# Shaping a nanobody against an acyl carrier-related protein

An arginine projects from a helix of our target, the peptide maturation system acyl carrier-related protein from Lachnospiraceae. Beside it lie hydrophobic side chains and loops dotted with aspartates. What should a nanobody offer such a surface?

Target sequence: MEDNRTSIKKRLDDIFIEKMGYLVNRLTNDQRSKSLLSDSAGMQARDLLKLYMELENEFHIDFNPLVLDGNFDKYDCLLGYIVRKTGEKNVN

Starting nanobody: QVQLQESGGGLVQAGGSLRLSCAASGSIPSNHMDTWYRQAPGKQREWVATMISPTNIIYASSVEGRFTLSRDNAKNTVYLQMNSLKPEDTAVYYCNLITVSGEYWGQGTQVTVSS

Co-folded model of the target and the binder:
């Protein structure tokens, strides 16, 4: 059986690579815990907004940046958020 | 449309401070990010800082601890406080407003740091 987190991670990585042109599979563990906009990760701010739009379409969840408290520019936090919100939809 | 106007640039001695302003006018979308870039002569444009949200502000490693980004929502103005300035901070500084529907740039303001 496929782990739900593993399935979500693949879908997330596919959006980064295919929709954003960002090779997220090349990030180190350290880079995944830090901002995607950092010098080492090098994502542009416009790409982050586009990413949120793509994720809302794919996962049917809300990524309004003005209400998000600071961590969804980090890969690990983003993945954790998607897993949590998708799990909430399954309970209801 | 959004128009951006920078101000506050100038000549300052090393170790000094400047505060840059970026005033935005027009139809400003609620979902946007505010960014500063800089470009020194003969160099590529360099990212300086981005306000992702009021509580999530990310700085380039070269300026972290010395530069502070803030926003006055009533004035639609973003400020870049630059302390402990170095000659290598000399550049034209550009403010940039990024939305899902468009990207807007100011005309730039010159900052010159003398040794």
């Amino acid at each position: 059986m496929e782990d739900n987190r593993t399935s979500i991670k693949k879908r997330l990585d596919d959006i980064f690579i295919e929709k954003m042109g960002y090779l997220v599979n090349r990030l180190t563990n350290d880079q995944r815990s830090k901002s995607l906009l950092s010098d080492s990760a090098g994502m542009q701010a416009r790409d982050l907004l586009k990413l949120y739009m793509e994720l809302e379409n794919e996962f049917h969840i809300d990524f309004n940046p003005l209400v998000l408290d600071g961590n969804f520019d980090k890969y690990d936090c983003l993945l954790g958020y998607i897993v949590r919100k998708t799990g909430e939809k399954n309970v209801n | 449309q959004v128009q951006l106007q920078e101000s506050g640039g100038g000549l300052v001695q090393a170790g000094g401070s400047l505060r840059l302003s970026c005033a935005a006018s027009g139809s400003i979308p609620s979902n946007h990010m505010d960014t500063w870039y800089r470009q020194a002569p003969g160099k590529q444009r360099e990212w300086v800082a981005t306000m992702i949200s009021p509580t999530n502000i990310i700085y380039a490693s070269s300026v972290e601890g010395r530069f502070t980004l803030s926003r006055d929502n009533a004035k639609n103005t973003v400020y870049l406080q630059m302390n402990s300035l170095k000659p290598e901070d000399t550049a034209v500084y550009y403010c940039n407003l990024i939305t899902v529907s468009g990207e807007y740039w100011g005309q730039g303001t010159q900052v010159t740091v003398s040794s």

Every structure and every effect on binding here comes from computation, not experiment. Residues are numbered sequentially along each chain, without an antibody numbering scheme. Each variant is built from, and compared with, the best design so far, which we call the working design.

## Ile52Met + Asn56Tyr

Problem: In the binder's CDR2, Ile52 packs against target Leu37, Leu48 and Asp73, while Asn56 hydrogen-bonds to that aspartate. Would you keep Ile52Met + Asn56Tyr or drop it?

Solution: Drop it; predicted binding suffers badly. No reliable pose emerges. Either substitution could disturb the fit around target Asp73, and we cannot separate them.

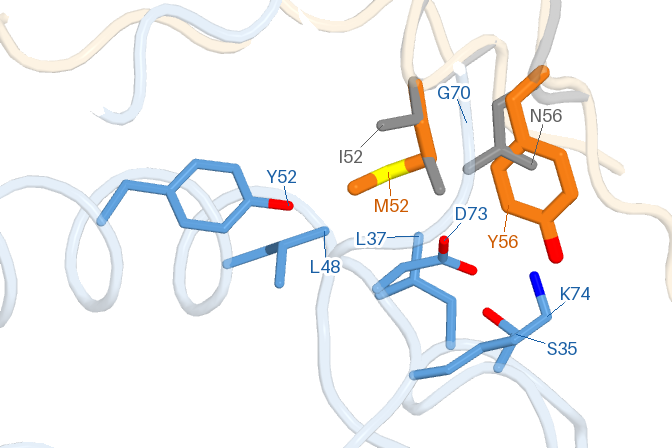
Ile52Met + Asn56Tyr overlaid on the earlier pose near target Leu37, Leu48 and Asp73, with old side chains gray, new ones orange and target residues blue. Here and below, any dashes link polar atoms that lie close in one sampled model; the text goes by what most predictions agree on, which may be fewer bonds.

## Asn31Met + Ile58Trp

Problem: Binder Asn31 in CDR1 rests on target Pro65, and binder Ile58 in CDR2 on target Ser35. Evaluate Asn31Met + Ile58Trp against the working design.

Solution: It probably underperforms, and we drop it. The pose is too uncertain to read. Tryptophan may be too bulky, but neither substitution is tested alone.

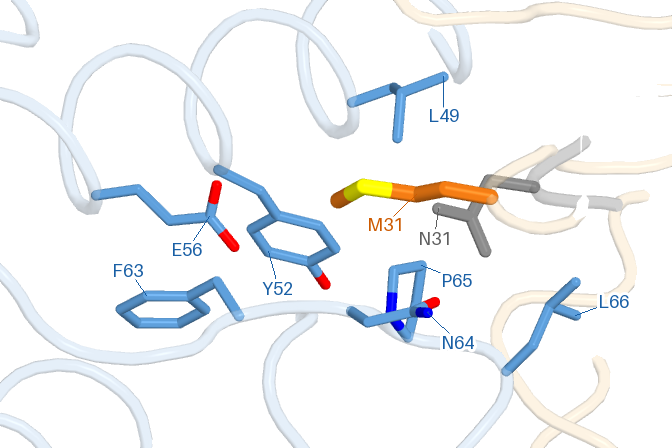
Asn31Met near target Leu49, Phe63 and Pro65.

## Asn31Leu

Problem: Binder Asn31 still rests on target Pro65. Explain what Asn31Leu does to binding.

Solution: It enhances predicted binding and becomes the working design. Leucine packs against target Leu49 and Leu68, while binder Met33 gains target Tyr52. A nonpolar side chain likely suits these leucines better than an amide does.

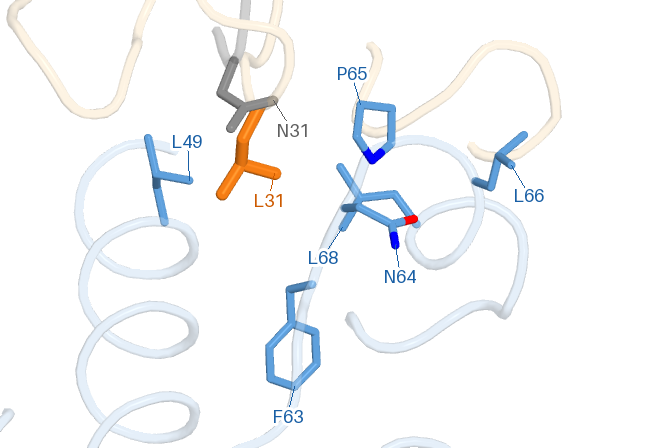
Asn31Leu near target Leu49, Pro65 and Leu68.

## Glu103Ala

Problem: Glu103 in the binder's CDR3 forms a salt bridge with the helix arginine, target Arg46. Would you keep Glu103Ala?

Solution: Drop it; modelled binding suffers. Alanine makes no lasting contact. Binder Leu31 gains target Met53, and binder Tyr37 hydrogen-bonds to target Gln44, but these apparently cannot replace the charge pair.

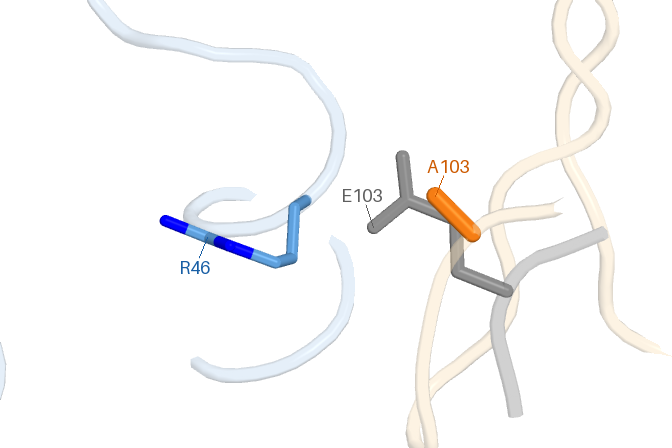
Glu103Ala beside target Arg46.

## Leu31Ser

Problem: Binder Leu31 lies against target Leu49 and Leu68. How does Leu31Ser compare with the working design?

Solution: It is predicted to fall far short, so leucine stays. Serine only grazes target Pro65 and seems too small and polar to cover the two leucines.

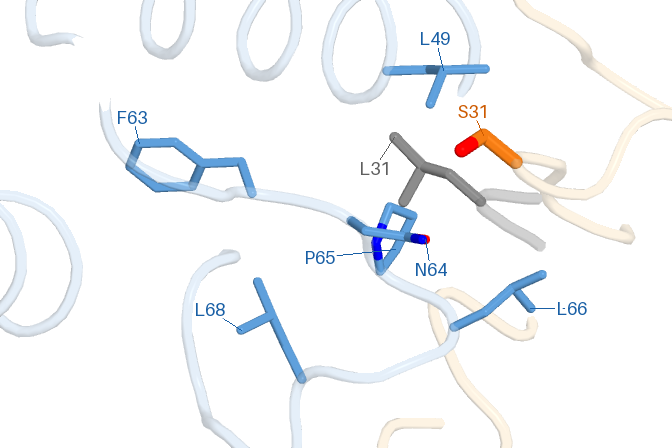
Leu31Ser near target Leu49, Pro65 and Leu68.

## Val100Pro

Problem: In the working design, CDR3 Val100 packs against target Met53. What does Val100Pro do to binding?

Solution: It enhances computed binding, and we carry it forward. Proline touches target Leu49 as well as Met53, and binder Trp47 gains target Leu37. The ring offers nonpolar surface and may also steady the loop.

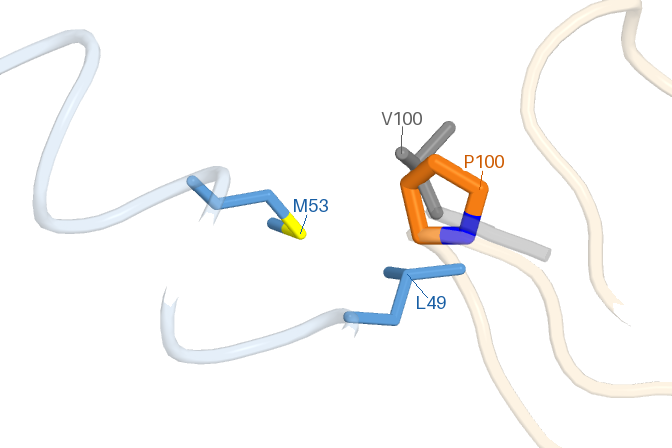
Val100Pro beside target Leu49 and Met53.

## Ile52Tyr

Problem: Binder Ile52 now nestles among target Leu37, Leu48, Leu68 and Asp73. Keep Ile52Tyr or drop it?

Solution: Drop it; predicted binding suffers severely. No dependable pose is found. The space probably fits a compact, branched side chain, which would also agree with the earlier variant containing methionine here.

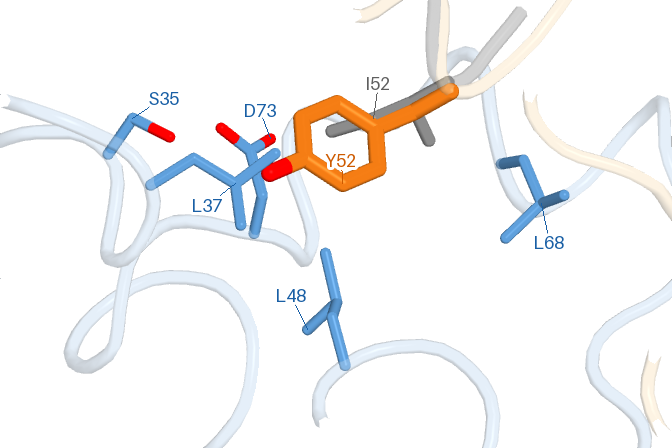
Ile52Tyr overlaid on the earlier pose among target Leu37, Leu48, Leu68 and Asp73.

## Tyr59Phe

Problem: Tyr59 in the binder's CDR2 has no persistent contact with the target. Evaluate Tyr59Phe.

Solution: It probably matches the working design, which we retain. Phenylalanine also stays clear of the target, so the hydroxyl seems dispensable. Packing of binder Leu31 on target Leu68 and binder Ser53 on target Asp69 lapses without evident cost.

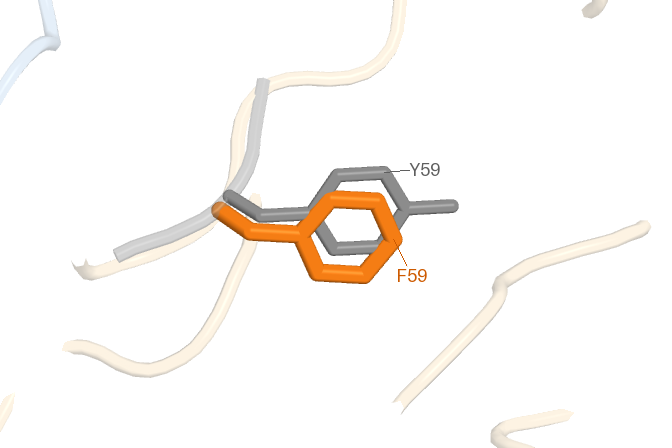
Tyr59Phe, with no target residue close enough to draw.

## Ser30Asn + Ile58Glu

Problem: Binder Ser30 in CDR1 touches target Pro65, and binder Ile58 packs against target Ser35 and Leu37. Explain the effect of Ser30Asn + Ile58Glu.

Solution: It sharply impairs predicted binding and is discarded. Asparagine keeps the proline contact. Glutamate forms a salt bridge with target Lys74, but leaves Leu37 and approaches the like-charged Asp73. Binder Leu31 and Ile52 both lose target Leu68. Repulsion and lost packing plausibly outweigh the bridge and new hydrogen bonds from binder Thr55 and Asn56, though blame cannot be assigned to one substitution.

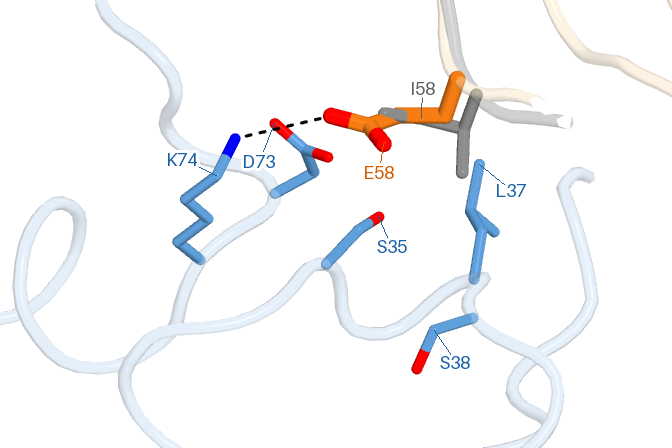
Ile58Glu near target Ser35, Leu37, Asp73 and Lys74.

## Tyr59Ile + Thr99Tyr

Problem: Binder Tyr59 makes no regular contact, and CDR3 Thr99 only brushes target Leu49. Would you keep Tyr59Ile + Thr99Tyr?

Solution: Drop it; computed binding suffers. The new side chains merely skim target Asp39 and Leu49, respectively. Binder Trp47 trades target Leu37 for Asp39, while binder Ser30 and Met33 lose target Pro65 and Tyr52. The harm may be indirect, and could come from either substitution.

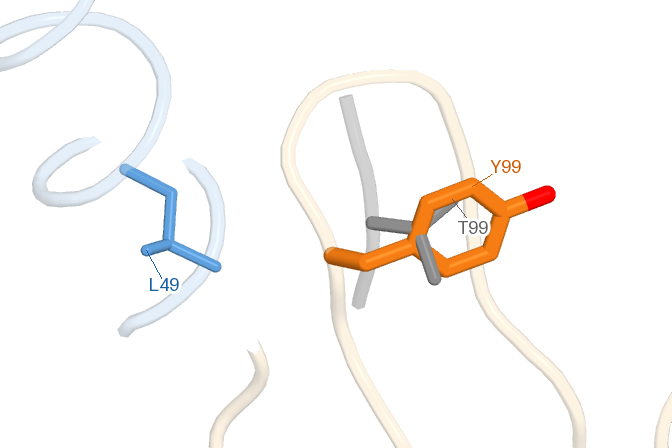
Thr99Tyr beside target Leu49.

## Glu103Trp

Problem: Binder Glu103 both packs against target Arg46 and pairs with its charge. How does Glu103Trp measure up?

Solution: It probably underperforms by a wide margin, so glutamate stays. Tryptophan lies against the arginine without a salt bridge, and binder Ser30 and Ser53 lose packing. Together with the alanine result, this suggests that the negative charge matters.

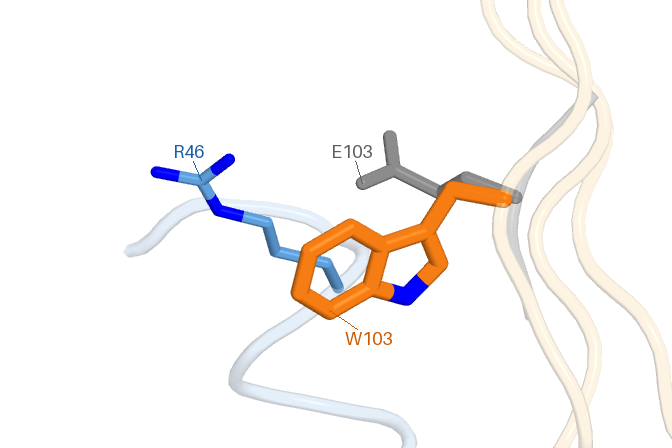
Glu103Trp beside target Arg46.

## Ile58Val

Problem: Binder Ile58 covers target Ser35 and Leu37. What does Ile58Val do to binding?

Solution: It leaves predicted binding essentially unchanged, and we stay with isoleucine. Valine preserves both contacts, so the extra carbon appears to add little.

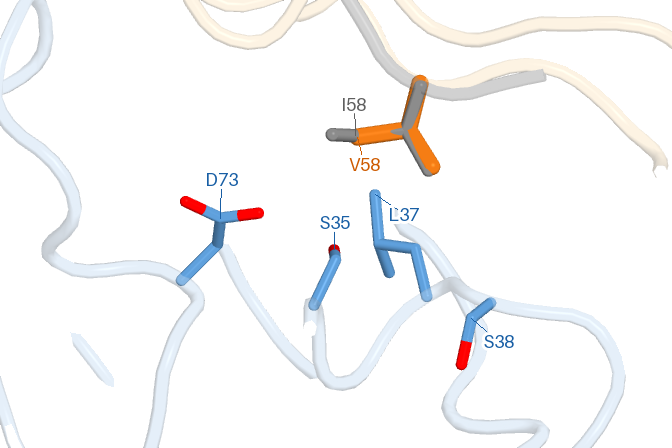
Ile58Val near target Ser35 and Leu37.

## Thr50Phe

Problem: Thr50 in the binder's CDR2 sits against target Leu37. Would you keep Thr50Phe or drop it?

Solution: Drop it; modelled binding suffers greatly. The ring reaches target Ala45 as well as Leu37, and binder Trp47 gains a hydrogen bond to target Asp39. However, binder Met33 loses target Ala45 and Tyr52, and binder Ser30 loses target Pro65. The added bulk likely pushes CDR1 out of place.

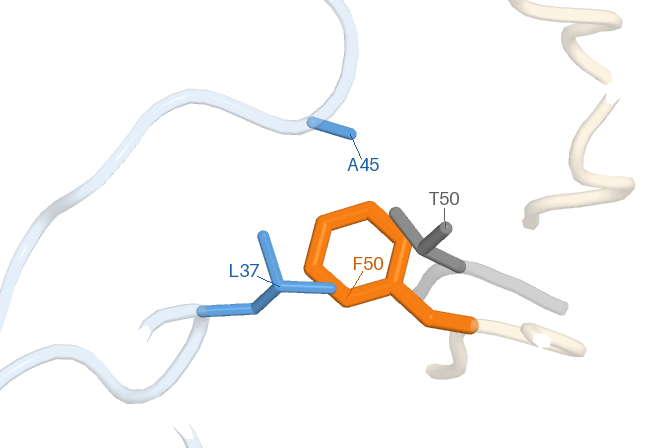
Thr50Phe beside target Leu37 and Ala45.

## Leu31Thr + Pro100Val

Problem: Binder Leu31 contacts target Leu49 and Leu68, and binder Pro100 contacts target Leu49 and Met53. Evaluate Leu31Thr + Pro100Val.

Solution: It probably underperforms, and we set it aside. Threonine brushes several residues without settling on any, while valine holds target Leu49 but misses Met53. Both may contribute, since the single substitutions favored leucine over polar residues at 31 and proline over valine at 100.

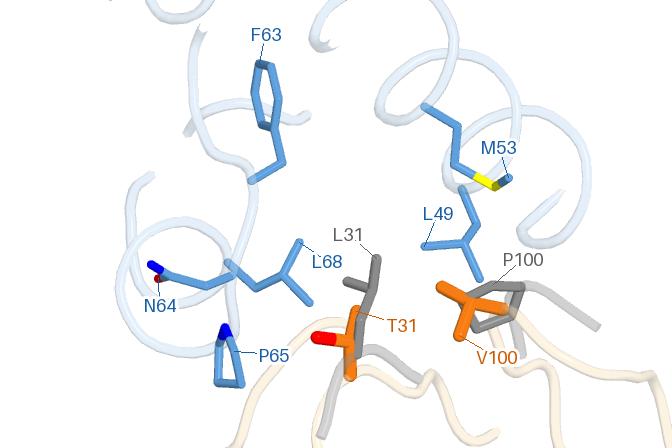
Leu31Thr + Pro100Val near target Leu49, Met53, Pro65 and Leu68.

## Ser53Asn

Problem: Ser53 in the binder's CDR2 packs against target Leu68 and Asp69 and hydrogen-bonds to the aspartate. Explain the effect of Ser53Asn.

Solution: It impairs predicted binding, so serine remains. Asparagine makes only glancing contact with target Leu68. Binder Ile52 loses that leucine, and binder Thr55 loses its hydrogen bond to target Asp69. This close fit seems to need the shorter side chain.

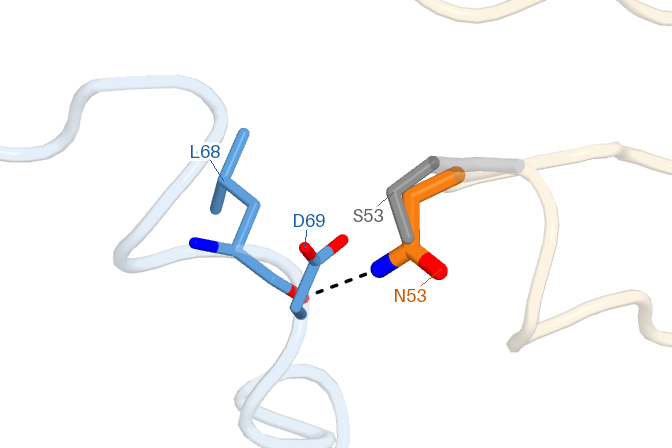
Ser53Asn beside target Leu68 and Asp69.

## Leu31Ile + Met33Phe

Problem: In CDR1, Leu31 touches target Leu49 and Leu68, while Met33 spans target Ala45, Leu48, Leu49 and Tyr52. Would you keep Leu31Ile + Met33Phe?

Solution: Keep it; predicted binding improves, giving a new working design. Isoleucine packs against target Asn64, Pro65 and Leu68, and phenylalanine retains all four of methionine's partners. Binder Ser53 and Asn56 gain hydrogen bonds to the backbone of target Leu68 and Gly70, respectively.

There are costs: binder Ser30 loses target Pro65, binder Pro100 loses target Leu49, and framework Arg45 nears the like-charged target Arg46. A snugger hydrophobic fit may outweigh them, but the credit belongs to the pair.

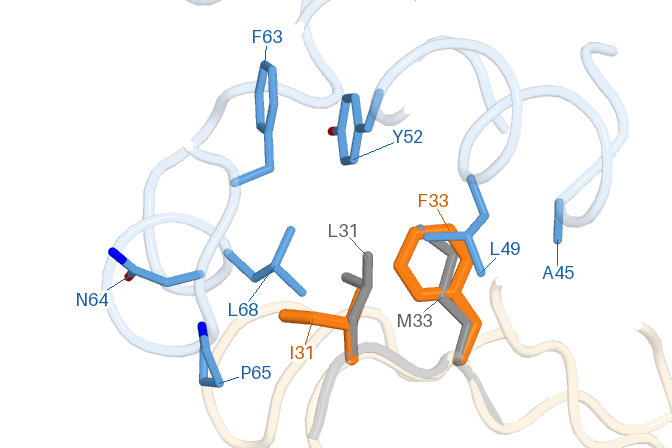
Leu31Ile + Met33Phe near target Ala45, Leu49, Tyr52, Pro65 and Leu68.

## Phe33Lys + Glu103Asp

Problem: Binder Phe33 covers target Ala45, Leu48, Leu49 and Tyr52, and binder Glu103 pairs with target Arg46. How does Phe33Lys + Glu103Asp compare with the working design?

Solution: It is expected to do far worse, and we drop it. No trustworthy pose remains. Burying lysine in a hydrophobic patch would be costly, and aspartate may be too short for the salt bridge, but neither idea is tested separately.

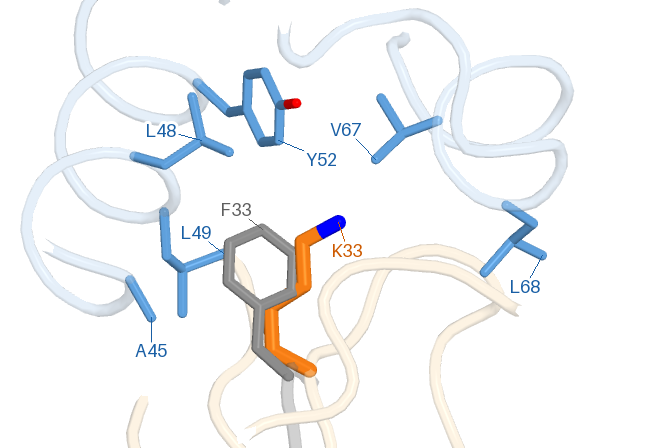
Phe33Lys near target Ala45, Leu48, Leu49 and Tyr52.

## Thr55Tyr

Problem: Thr55 in the binder's CDR2 hydrogen-bonds to target Asp69. What does Thr55Tyr do to binding?

Solution: It leaves computed binding about the same, and threonine stays. Tyrosine packs against the aspartate instead, so either the hydrogen bond contributes little or the packing compensates.

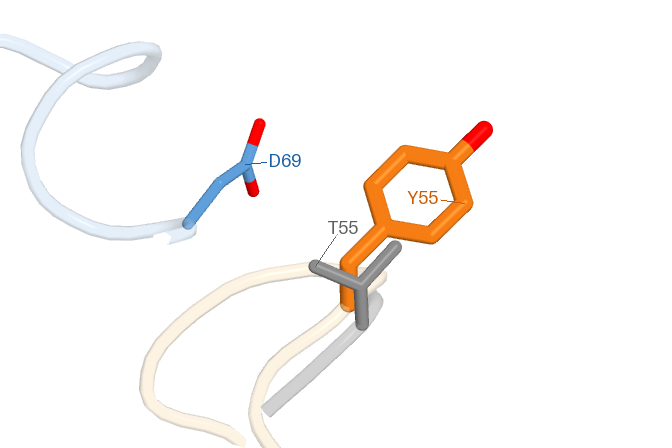
Thr55Tyr beside target Asp69.

## The resulting design

The best design carries Asn31Ile + Met33Phe + Val100Pro relative to the start. It is predicted to bind far better, with a confidently modelled interface.

Final nanobody: QVQLQESGGGLVQAGGSLRLSCAASGSIPSIHFDTWYRQAPGKQREWVATMISPTNIIYASSVEGRFTLSRDNAKNTVYLQMNSLKPEDTAVYYCNLITPSGEYWGQGTQVTVSS

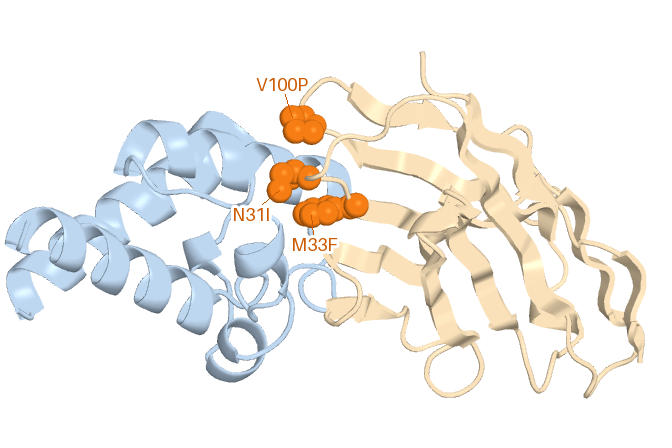
The final complex, with the target pale blue, the binder pale orange and side chains that differ from the start as orange spheres.

## What this target wants from a binder

The predictions favor nonpolar cover for the target's hydrophobic patch. That means leucine or isoleucine at binder position 31 near target Leu68, phenylalanine or methionine at 33 over target Ala45, Leu48, Leu49 and Tyr52, and proline at 100 against target Met53. Around target Leu37 they favor compact binder residues: threonine at 50, isoleucine at 52, and isoleucine or valine at 58.

Among polar contacts, they favor binder Glu103 opposite target Arg46 and binder Ser53 against target Asp69. Binder Asn56 and Ser61 also hydrogen-bond to target Asp73 and Asp39, respectively, though neither is tested alone. Binder position 55 tolerates tyrosine, and 59 tolerates phenylalanine.

The predictions argue against aromatic bulk at binder positions 50 and 52, small polar residues at 31, asparagine at 53 and loss of the charge at 103. Less certainly, because the evidence comes from paired substitutions, they discourage lysine at 33 and glutamate or tryptophan at 58.